# Nanobody against a Comamonadaceae Ppx/GppA phosphatase domain protein: interface notes

The target is a Ppx/GppA phosphatase domain-containing protein from Comamonadaceae, possibly one domain of the full protein. The binder is a 124-residue nanobody. Every structure here is a computed model, and the effect of each edit is inferred from how a structure prediction model scores the interface, not from a measurement. Residues are numbered sequentially along each chain, so binder positions do not follow an antibody numbering scheme.

Target sequence: MTVLHIGAEQTTVLSRNGTTLATPLVLAVGAQKTAQLFFKHEPPTPYELENAIAAVEDEVMRVHSQIVPDSRLVTSDATIREIARLAGMTPATPLQLSRDDMEQVFQRLTARSLGRPASQDAMPTDAAFAATLLILREFMQHLHFASITVQA

Starting design: QVQLQESGGGLVQAGGSLRLSCATSTHINRFSFIAWFRQAPGKEREFVAVLFIRLNATDYANSVKNRFTISRDNAKNTVYLQMNSLKPEDTAVYYCAAVGYVDNPSRAEGYDNWGQGTQVTVSS

Here is the predicted structure of the unmutated complex.
Amino acid sequence: MTVLHIGAEQTTVLSRNGTTLATPLVLAVGAQKTAQLFFKHEPPTPYELENAIAAVEDEVMRVHSQIVPDSRLVTSDATIREIARLAGMTPATPLQLSRDDMEQVFQRLTARSLGRPASQDAMPTDAAFAATLLILREFMQHLHFASITVQA
Amino acid sequence: QVQLQESGGGLVQAGGSLRLSCATSTHINRFSFIAWFRQAPGKEREFVAVLFIRLNATDYANSVKNRFTISRDNAKNTVYLQMNSLKPEDTAVYYCAAVGYVDNPSRAEGYDNWGQGTQVTVSS
Repeated sequence: MTVLHIGAEQTTVLSRNGTTLATPLVLAVGAQKTAQLFFKHEPPTPYELENAIAAVEDEVMRVHSQIVPDSRLVTSDATIREIARLAGMTPATPLQLSRDDMEQVFQRLTARSLGRPASQDAMPTDAAFAATLLILREFMQHLHFASITVQA
Repeated sequence: QVQLQESGGGLVQAGGSLRLSCATSTHINRFSFIAWFRQAPGKEREFVAVLFIRLNATDYANSVKNRFTISRDNAKNTVYLQMNSLKPEDTAVYYCAAVGYVDNPSRAEGYDNWGQGTQVTVSS
């Protein structure tokens, strides 16, 4: 099982096989930290997003070999539950968000960043939300997680 | 050294279509931005289109929006510019450019890898 928490200043990951104690993996990316480092505009520009993706990718790949293969990805993060709601999922506990549905929410951020006509979109506009969504996307994509389960 | 090579230019009548190719000597995913620029005689190079590699998104100059489409084939390490509904004012040398990091991908000064260019001539 792999537990993901995207915090304000860092991201923590616990990946273990069964009952084995594991040391938390710490990624130097977080909702506030990543937004402050890369997003100078609101909404972030496409080049700001592209550069943030590269930085997050580097951190994810640094810990890649320490993630238990084929493990189940879980989180208790309220922001990830909000991402699932924005993807059109009915509230439930547990709630499973697929990578494809997450990517659809991410593409709404991309459209906003490109200045395309915005729908009456309820997606949060704050930089920290954009950073959380971006970190989740890179984590799931590069570690090949097809879904994430939101618990509680 | 990264090498970019454009092809597919030529002479076409107004209203016609043309597809430009930009072959890269390395994987496309090494770059963050691959763009097309063009330069008409007596003018500065102007932005046409950009592909945001990691973001998986595209953007276009207003003058070509809805007529031109930038795309890629990762297996062939090639980026394309499909040009439809061509006009005489689209006549220019078209350049492919690539970079790993830039603050403004619509400015030519930010790109450090350039092709030699391919001529597109649109007759009236």

The starting design sits mainly on target helices, along a stretch from Pro46 to Glu57 and another around Phe106 to Leu114, with Arg116 and Arg137 at the edges. The second CDR does most of the work. The binder's Leu55 is buried among target Pro46, Leu49, Ile53, Phe106 and Thr110, while its Arg54 forms a salt bridge with Glu57 and lies along Glu50, Ile53 and Ala54. Binder Phe52 rests on Pro46, and the backbone of Thr58 hydrogen-bonds to Arg116. From the first CDR, Ser32 and Phe33 lean on Glu50, and Phe33 also meets Tyr47. The third CDR adds Tyr101 against Asn51 and Pro105 against Tyr47.

Each step below is tried on the template, meaning the best design so far. The starting design is the first template.

1. Step 1 is Asp59→Met, in the second CDR. In the template, Asp59 lies against target Leu114. The predicted effect of Asp59→Met on binding is detrimental, so the template keeps Asp59. The new Met59 leaves Leu114 and only grazes Pro46. Phe52 picks up Tyr47 and Glu50, but that does not appear to make up the difference. The lost contact with Leu114 is a likely reason.

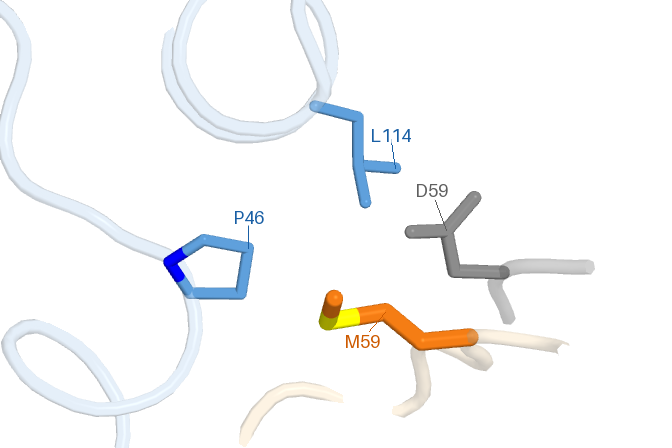
Close-up of Asp59→Met, with the old side chain in gray, the new one in orange and target residues Pro46 and Leu114 in blue. Each close-up shows one of several predicted models, with close polar atoms joined by dashes; the text follows the consensus of the predictions, so the two can differ.

2. Step 2 is Leu55→Tyr + Tyr101→Ile. Leu55 fills the greasy pocket described above, and its backbone hydrogen-bonds to target Glu50; Tyr101 rests on Asn51. Once both edits are made, the binder is predicted to grip the target far more loosely than the template does. The template is unchanged. The model no longer settles on a clear placement, so there are no new contacts to read. A bulkier, more polar tyrosine may suit the pocket poorly, but the two edits came together and neither can be singled out.

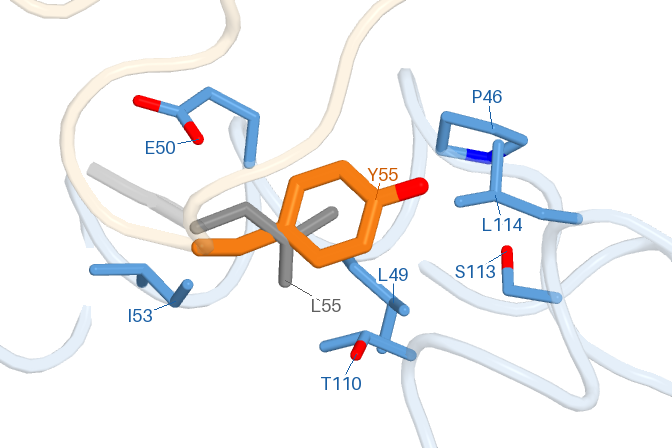
Close-up of Leu55→Tyr from the double edit, with target residues Pro46, Leu49, Glu50, Ile53, Thr110, Ser113 and Leu114.

3. Step 3 is Arg54→Tyr. Arg54 forms the salt bridge with target Glu57, rests on Glu50, Ile53 and Ala54, and uses its backbone to hydrogen-bond to Glu50 and Arg137. With Arg54→Tyr, predicted binding comes out far weaker than for the template, which keeps its arginine. Again the model gives no trustworthy placement for the new side chain. The likely reason is charge: this part of the target carries two acidic residues, Glu50 and Glu57, and tyrosine has no positive charge to offer them.

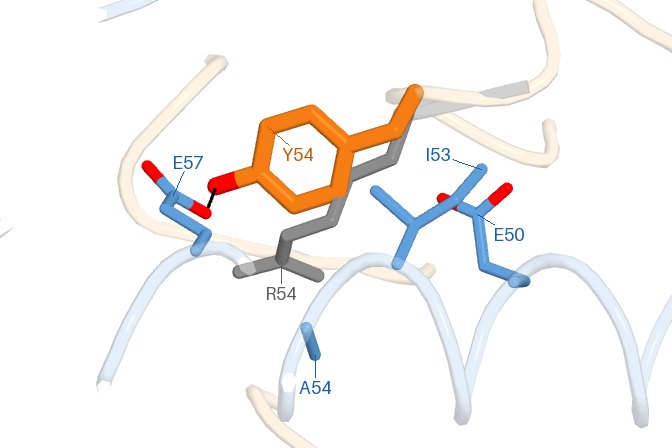
Close-up of Arg54→Tyr, with target residues Glu50, Ile53, Ala54 and Glu57.

4. Step 4 is Phe33→Tyr, in the first CDR. Phe33 lies against target Tyr47 and Glu50. The way I see it, Phe33→Tyr is a gain for predicted binding, and it is carried into the template. Tyr33 keeps both of those contacts and adds side-chain hydrogen bonds to Asn51 and to the backbone of Tyr47. Nearby, Phe52 now also reaches Tyr47 and Glu50, while the backbone hydrogen bond from Thr58 to Arg116 drops out. The edit keeps the aromatic ring and adds a hydroxyl, which probably explains the gain, since the surroundings are partly polar.

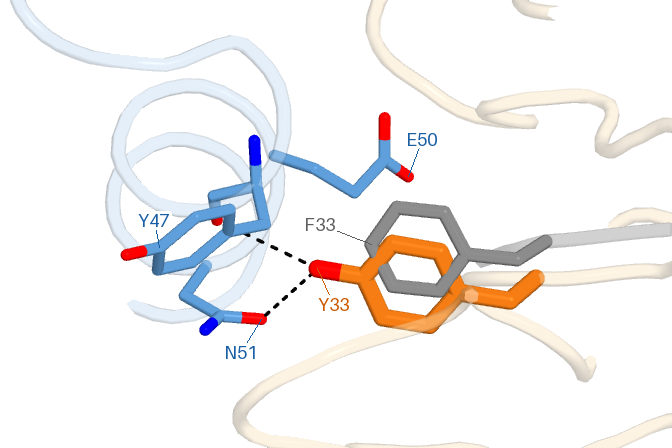
Close-up of Phe33→Tyr, with target residues Tyr47, Glu50 and Asn51.

5. Step 5 is Val102→Ile, in the third CDR. Val102 sits at the rim of the interface, with no more than a marginal contact to target Asn51. Quick pass on Val102→Ile: it seems binding-neutral in the prediction, and the template keeps valine. Ile102 comes near Tyr47 as well as Asn51, but both contacts are faint. The added bulk is small and greasy, and here it seems to find little to press against.

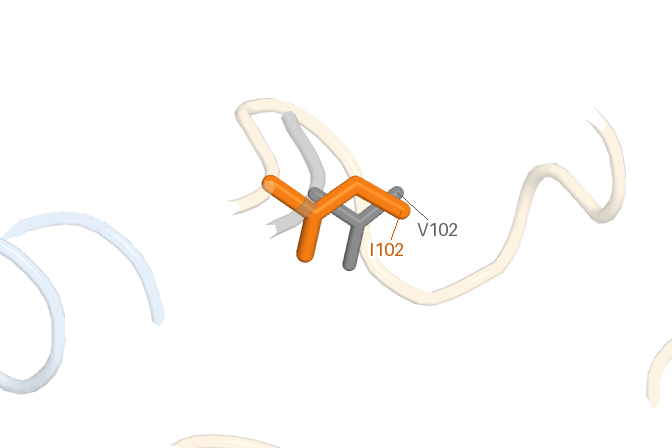
Close-up of Val102→Ile, with no target residue close enough to be drawn.

6. Step 6 is Phe52→Arg. In the current template, Phe52 rests on target Pro46, Tyr47 and Glu50. Phe52→Arg is worth a look, because it improves predicted binding to the target; the template now carries Tyr33 and Arg52. Arg52 stays on Pro46 and forms a salt bridge with Glu50. The neighbors rearrange: Tyr33 gives up its hydrogen bonds to Asn51 and the Tyr47 backbone for one to Glu50, Leu55 touches Glu50 and its backbone now hydrogen-bonds to Gln107, and Ser32 lets go of Glu50. The likely gain is a positive charge placed opposite a negative one.

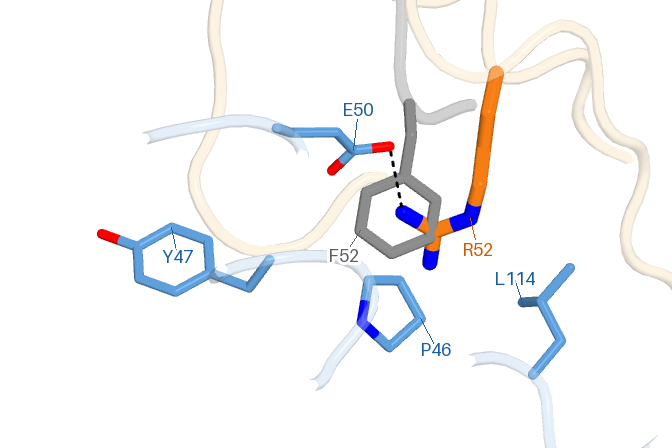
Close-up of Phe52→Arg, with target residues Pro46, Tyr47, Glu50 and Leu114.

7. Step 7 is Arg54→Ile + Tyr101→Trp. In this template, Arg54 rests on target Ile53 and its backbone hydrogen-bonds to Arg137, while Tyr101 hydrogen-bonds to Tyr47. The predicted effect of the pair on binding is strongly detrimental, and the template stands. Neither new side chain gets a reliable placement. Isoleucine removes the positive charge near Glu50 and Glu57, as tyrosine did in step 3, and that may be part of the cause. The share owed to Tyr101→Trp is unknown.

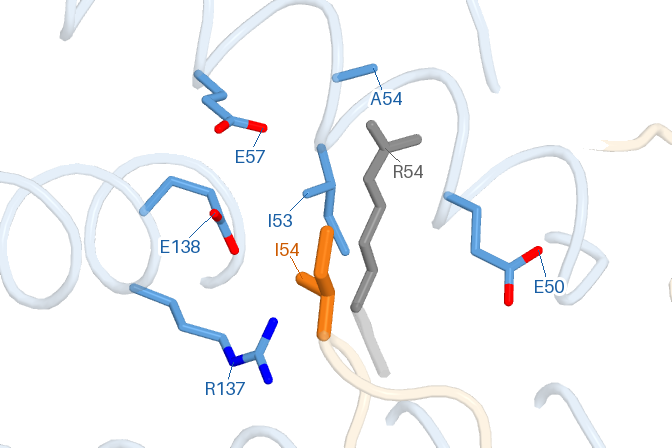
Close-up of Arg54→Ile from the double edit, laid onto the earlier design's pose, with target residues Glu50, Ile53, Ala54, Glu57, Arg137 and Glu138.

8. Step 8 is Thr58→Ala. Thr58 meets the target through its backbone, which hydrogen-bonds to Arg116. Once Thr58→Ala is made, the binder is predicted to grip the target about as tightly as the template does, so threonine stays. Ala58 makes the same backbone hydrogen bond. Since the side chain has no listed role in the contact, trimming it probably costs little.

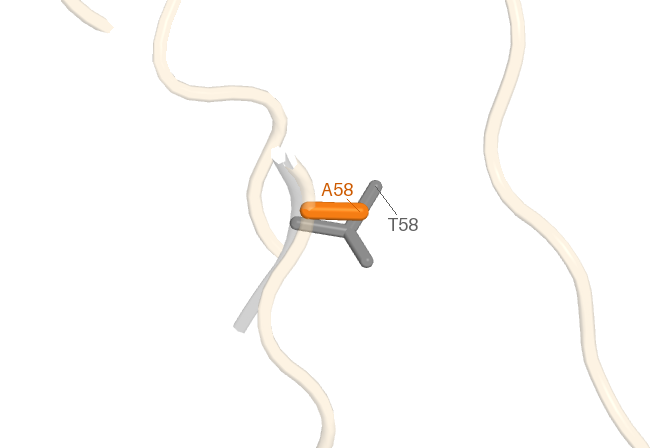
Close-up of Thr58→Ala, with no target residue close enough to be drawn.

9. Step 9 is Arg54→Phe, this time with nothing else changed. Arg54 still rests on target Ile53, with its backbone bonded to Arg137. With Arg54→Phe, predicted binding comes out weaker than for the template, and arginine is kept. Phe54 holds the backbone hydrogen bond to Arg137 and lies against both Glu50 and Ile53, so the contact list alone does not show a loss. The likely reason is again the missing positive charge beside Glu50 and Glu57.

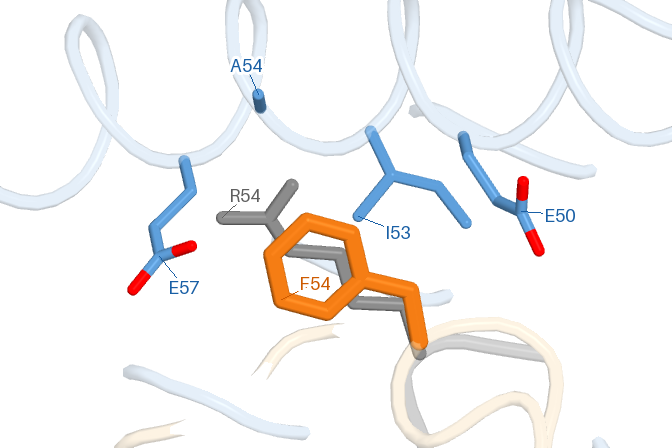
Close-up of Arg54→Phe, with target residues Glu50, Ile53, Ala54 and Glu57.

10. Step 10 is Arg52→Tyr + Leu55→His. Arg52 holds its salt bridge with target Glu50 and rests on Pro46; Leu55 sits among Pro46, Leu49, Glu50, Phe106 and Thr110, with its backbone bonded to Gln107. The way I see it, this pair is a heavy loss for predicted binding, and the template does not change. Tyr52 lies on Pro46, Tyr47 and Glu50. His55 stays in the pocket without touching Leu49, and hydrogen-bonds to Glu50 through both side chain and backbone. Tyr33 loses its hydrogen bond to Glu50, and the backbone bonds from Arg54 to Arg137 and Thr58 to Arg116 disappear. Losing the charge pair at 52 and putting a polar ring in a greasy pocket could both contribute; the step does not separate them.

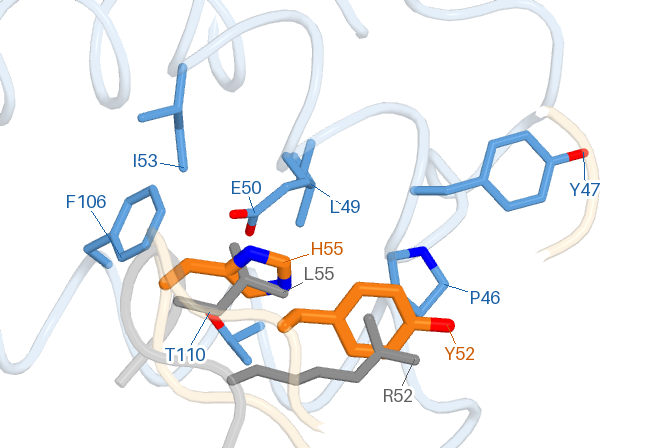
Close-up of Arg52→Tyr + Leu55→His, with target residues Pro46, Tyr47, Leu49, Glu50, Ile53, Phe106 and Thr110.

11. Step 11 is Val99→Ile + Val102→Ile. Neither valine has a lasting contact with the target in this template. Quick pass on the pair: it seems to help predicted binding, and by a large margin, so both isoleucines join Tyr33 and Arg52 in the template. Ile102 now rests on target Tyr47, Glu50 and Asn51, while Ile99 still touches nothing on the target. The larger greasy side chain at 102 may account for some of the gain. However, Val102→Ile alone was neutral in step 5, on a template that still had Phe52, so the credit cannot be assigned to either edit.

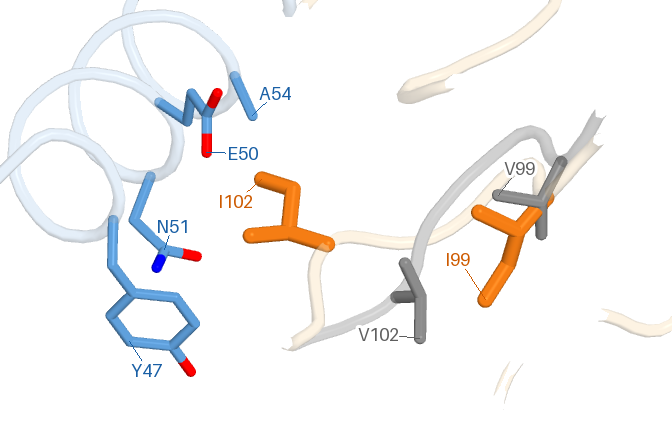
Close-up of Val99→Ile + Val102→Ile, with target residues Tyr47, Glu50, Asn51 and Ala54.

12. Step 12 is Asn56→Ser + Asp59→Gln. Asn56 has only loose contact with target Glu103, Gln107 and Arg137, while Asp59 now forms a salt bridge with Arg116. The pair is worth a look, because it doesn't move predicted binding to the target; the template keeps Asn56 and Asp59. Ser56 hydrogen-bonds to Arg137, and Gln59 swaps the salt bridge for contact with Leu114. These exchanges may simply balance out.

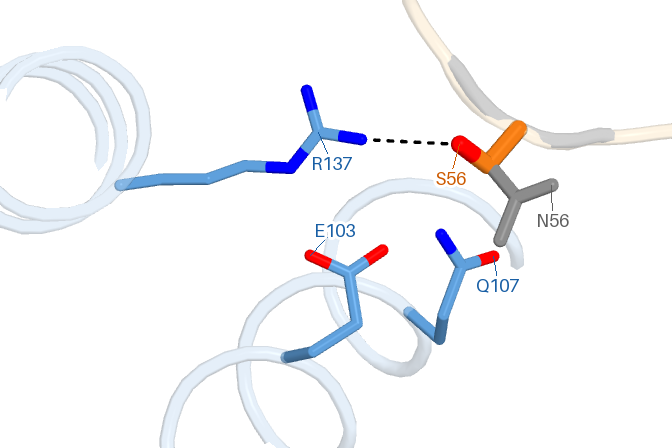
Close-up of Asn56→Ser from the double edit, with target residues Glu103, Gln107 and Arg137.

13. Step 13 is Asn56→Ser by itself, starting from the same loose contacts with target Glu103, Gln107 and Arg137. The predicted effect of Asn56→Ser on binding is neutral, and asparagine remains in the template. Ser56 again hydrogen-bonds to Arg137. One small polar residue replaces another at the edge of the interface, which probably explains why little changes.

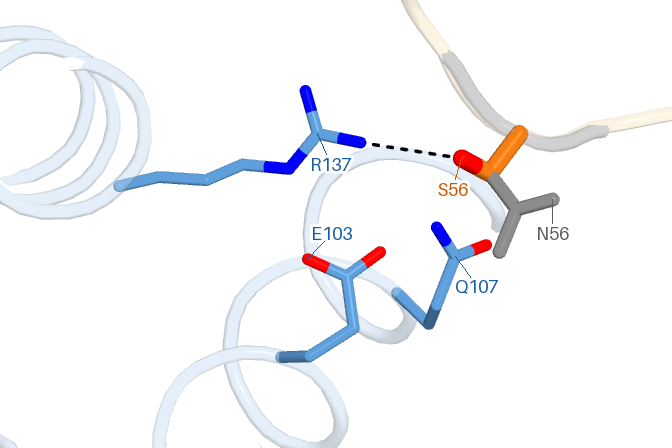
Close-up of Asn56→Ser as a single edit, with target residues Glu103, Gln107 and Arg137.

14. Step 14 is Thr58→Val. As before, Thr58 offers the target its backbone, hydrogen-bonded to Arg116. Once Thr58→Val is made, the predicted grip is about as tight as the template's, and threonine stays. Val58 keeps the backbone hydrogen bond. As with alanine in step 8, the side chain seems to matter little.

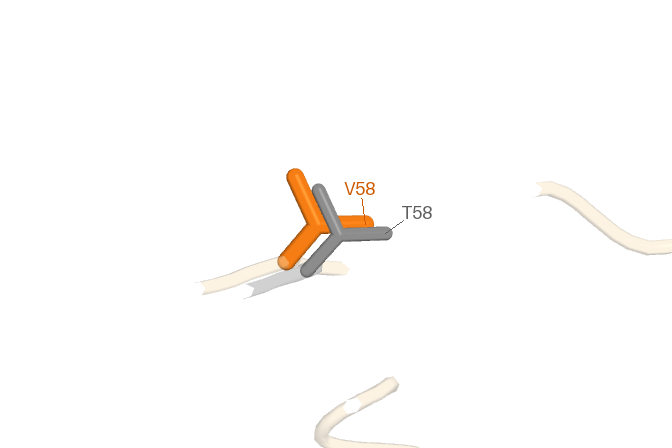
Close-up of Thr58→Val, with no target residue close enough to be drawn.

15. Step 15 is Tyr33→Arg. Tyr33 rests on target Glu50 and hydrogen-bonds to it. With Tyr33→Arg, predicted binding comes out far weaker than for the template, which keeps tyrosine. Arg33 has only a slight contact with Glu50 and forms no salt bridge, despite the opposite charges. The Thr58 backbone bond and the Asp59 salt bridge, both to Arg116, are lost, as is Ile102's contact with Tyr47. Losing the aromatic ring and its hydrogen bond is the likely cause.

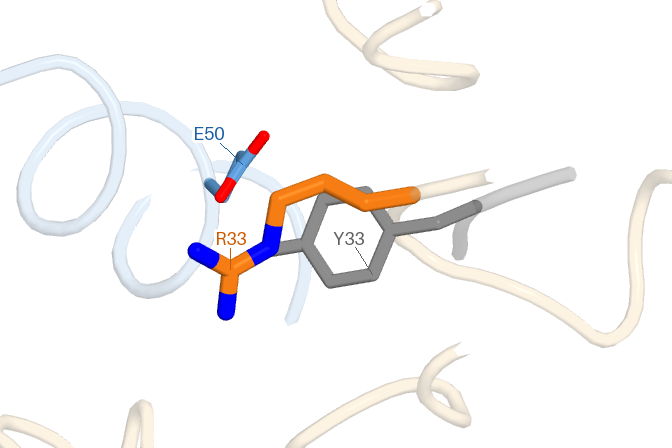
Close-up of Tyr33→Arg, with target residue Glu50.

The best design overall is therefore the template from step 11, carrying Phe33→Tyr, Phe52→Arg, Val99→Ile and Val102→Ile. Its predicted binding is far stronger than the starting design's, and the model is confident of the interface.

Final design: QVQLQESGGGLVQAGGSLRLSCATSTHINRFSYIAWFRQAPGKEREFVAVLRIRLNATDYANSVKNRFTISRDNAKNTVYLQMNSLKPEDTAVYYCAAIGYIDNPSRAEGYDNWGQGTQVTVSS

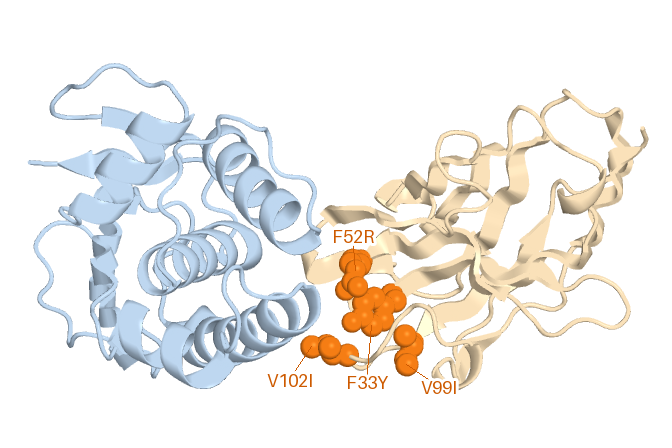
The whole final complex, target in pale blue and binder in pale orange, with the side chains that differ from the starting design as orange spheres.

**What this target wants from a binder.** The predictions favor a binder that answers the acidic residues Glu50 and Glu57 while filling the greasy pocket beside them. Position 33 favors an aromatic ring with a hydroxyl: tyrosine beats phenylalanine, and arginine does badly. Position 52 favors arginine, paired with Glu50. Position 54 also favors arginine, and every uncharged replacement tried there is predicted to weaken binding, though isoleucine was tested only alongside another edit. Position 55 probably wants to stay leucine, since tyrosine and histidine both appear in poor designs, each with a second edit. Isoleucine at 99 and 102 is favored as a pair, with the split between them unresolved. Positions 56 and 58 look tolerant of small changes. Position 59 seems to accept glutamine, but methionine was a loss on the starting design. Position 101 was changed only in poor double edits, so its own preference is unknown. The main things to avoid are removing the positive charge at 54 and assuming that any positive charge near Glu50 will help: it does at 52, but not at 33.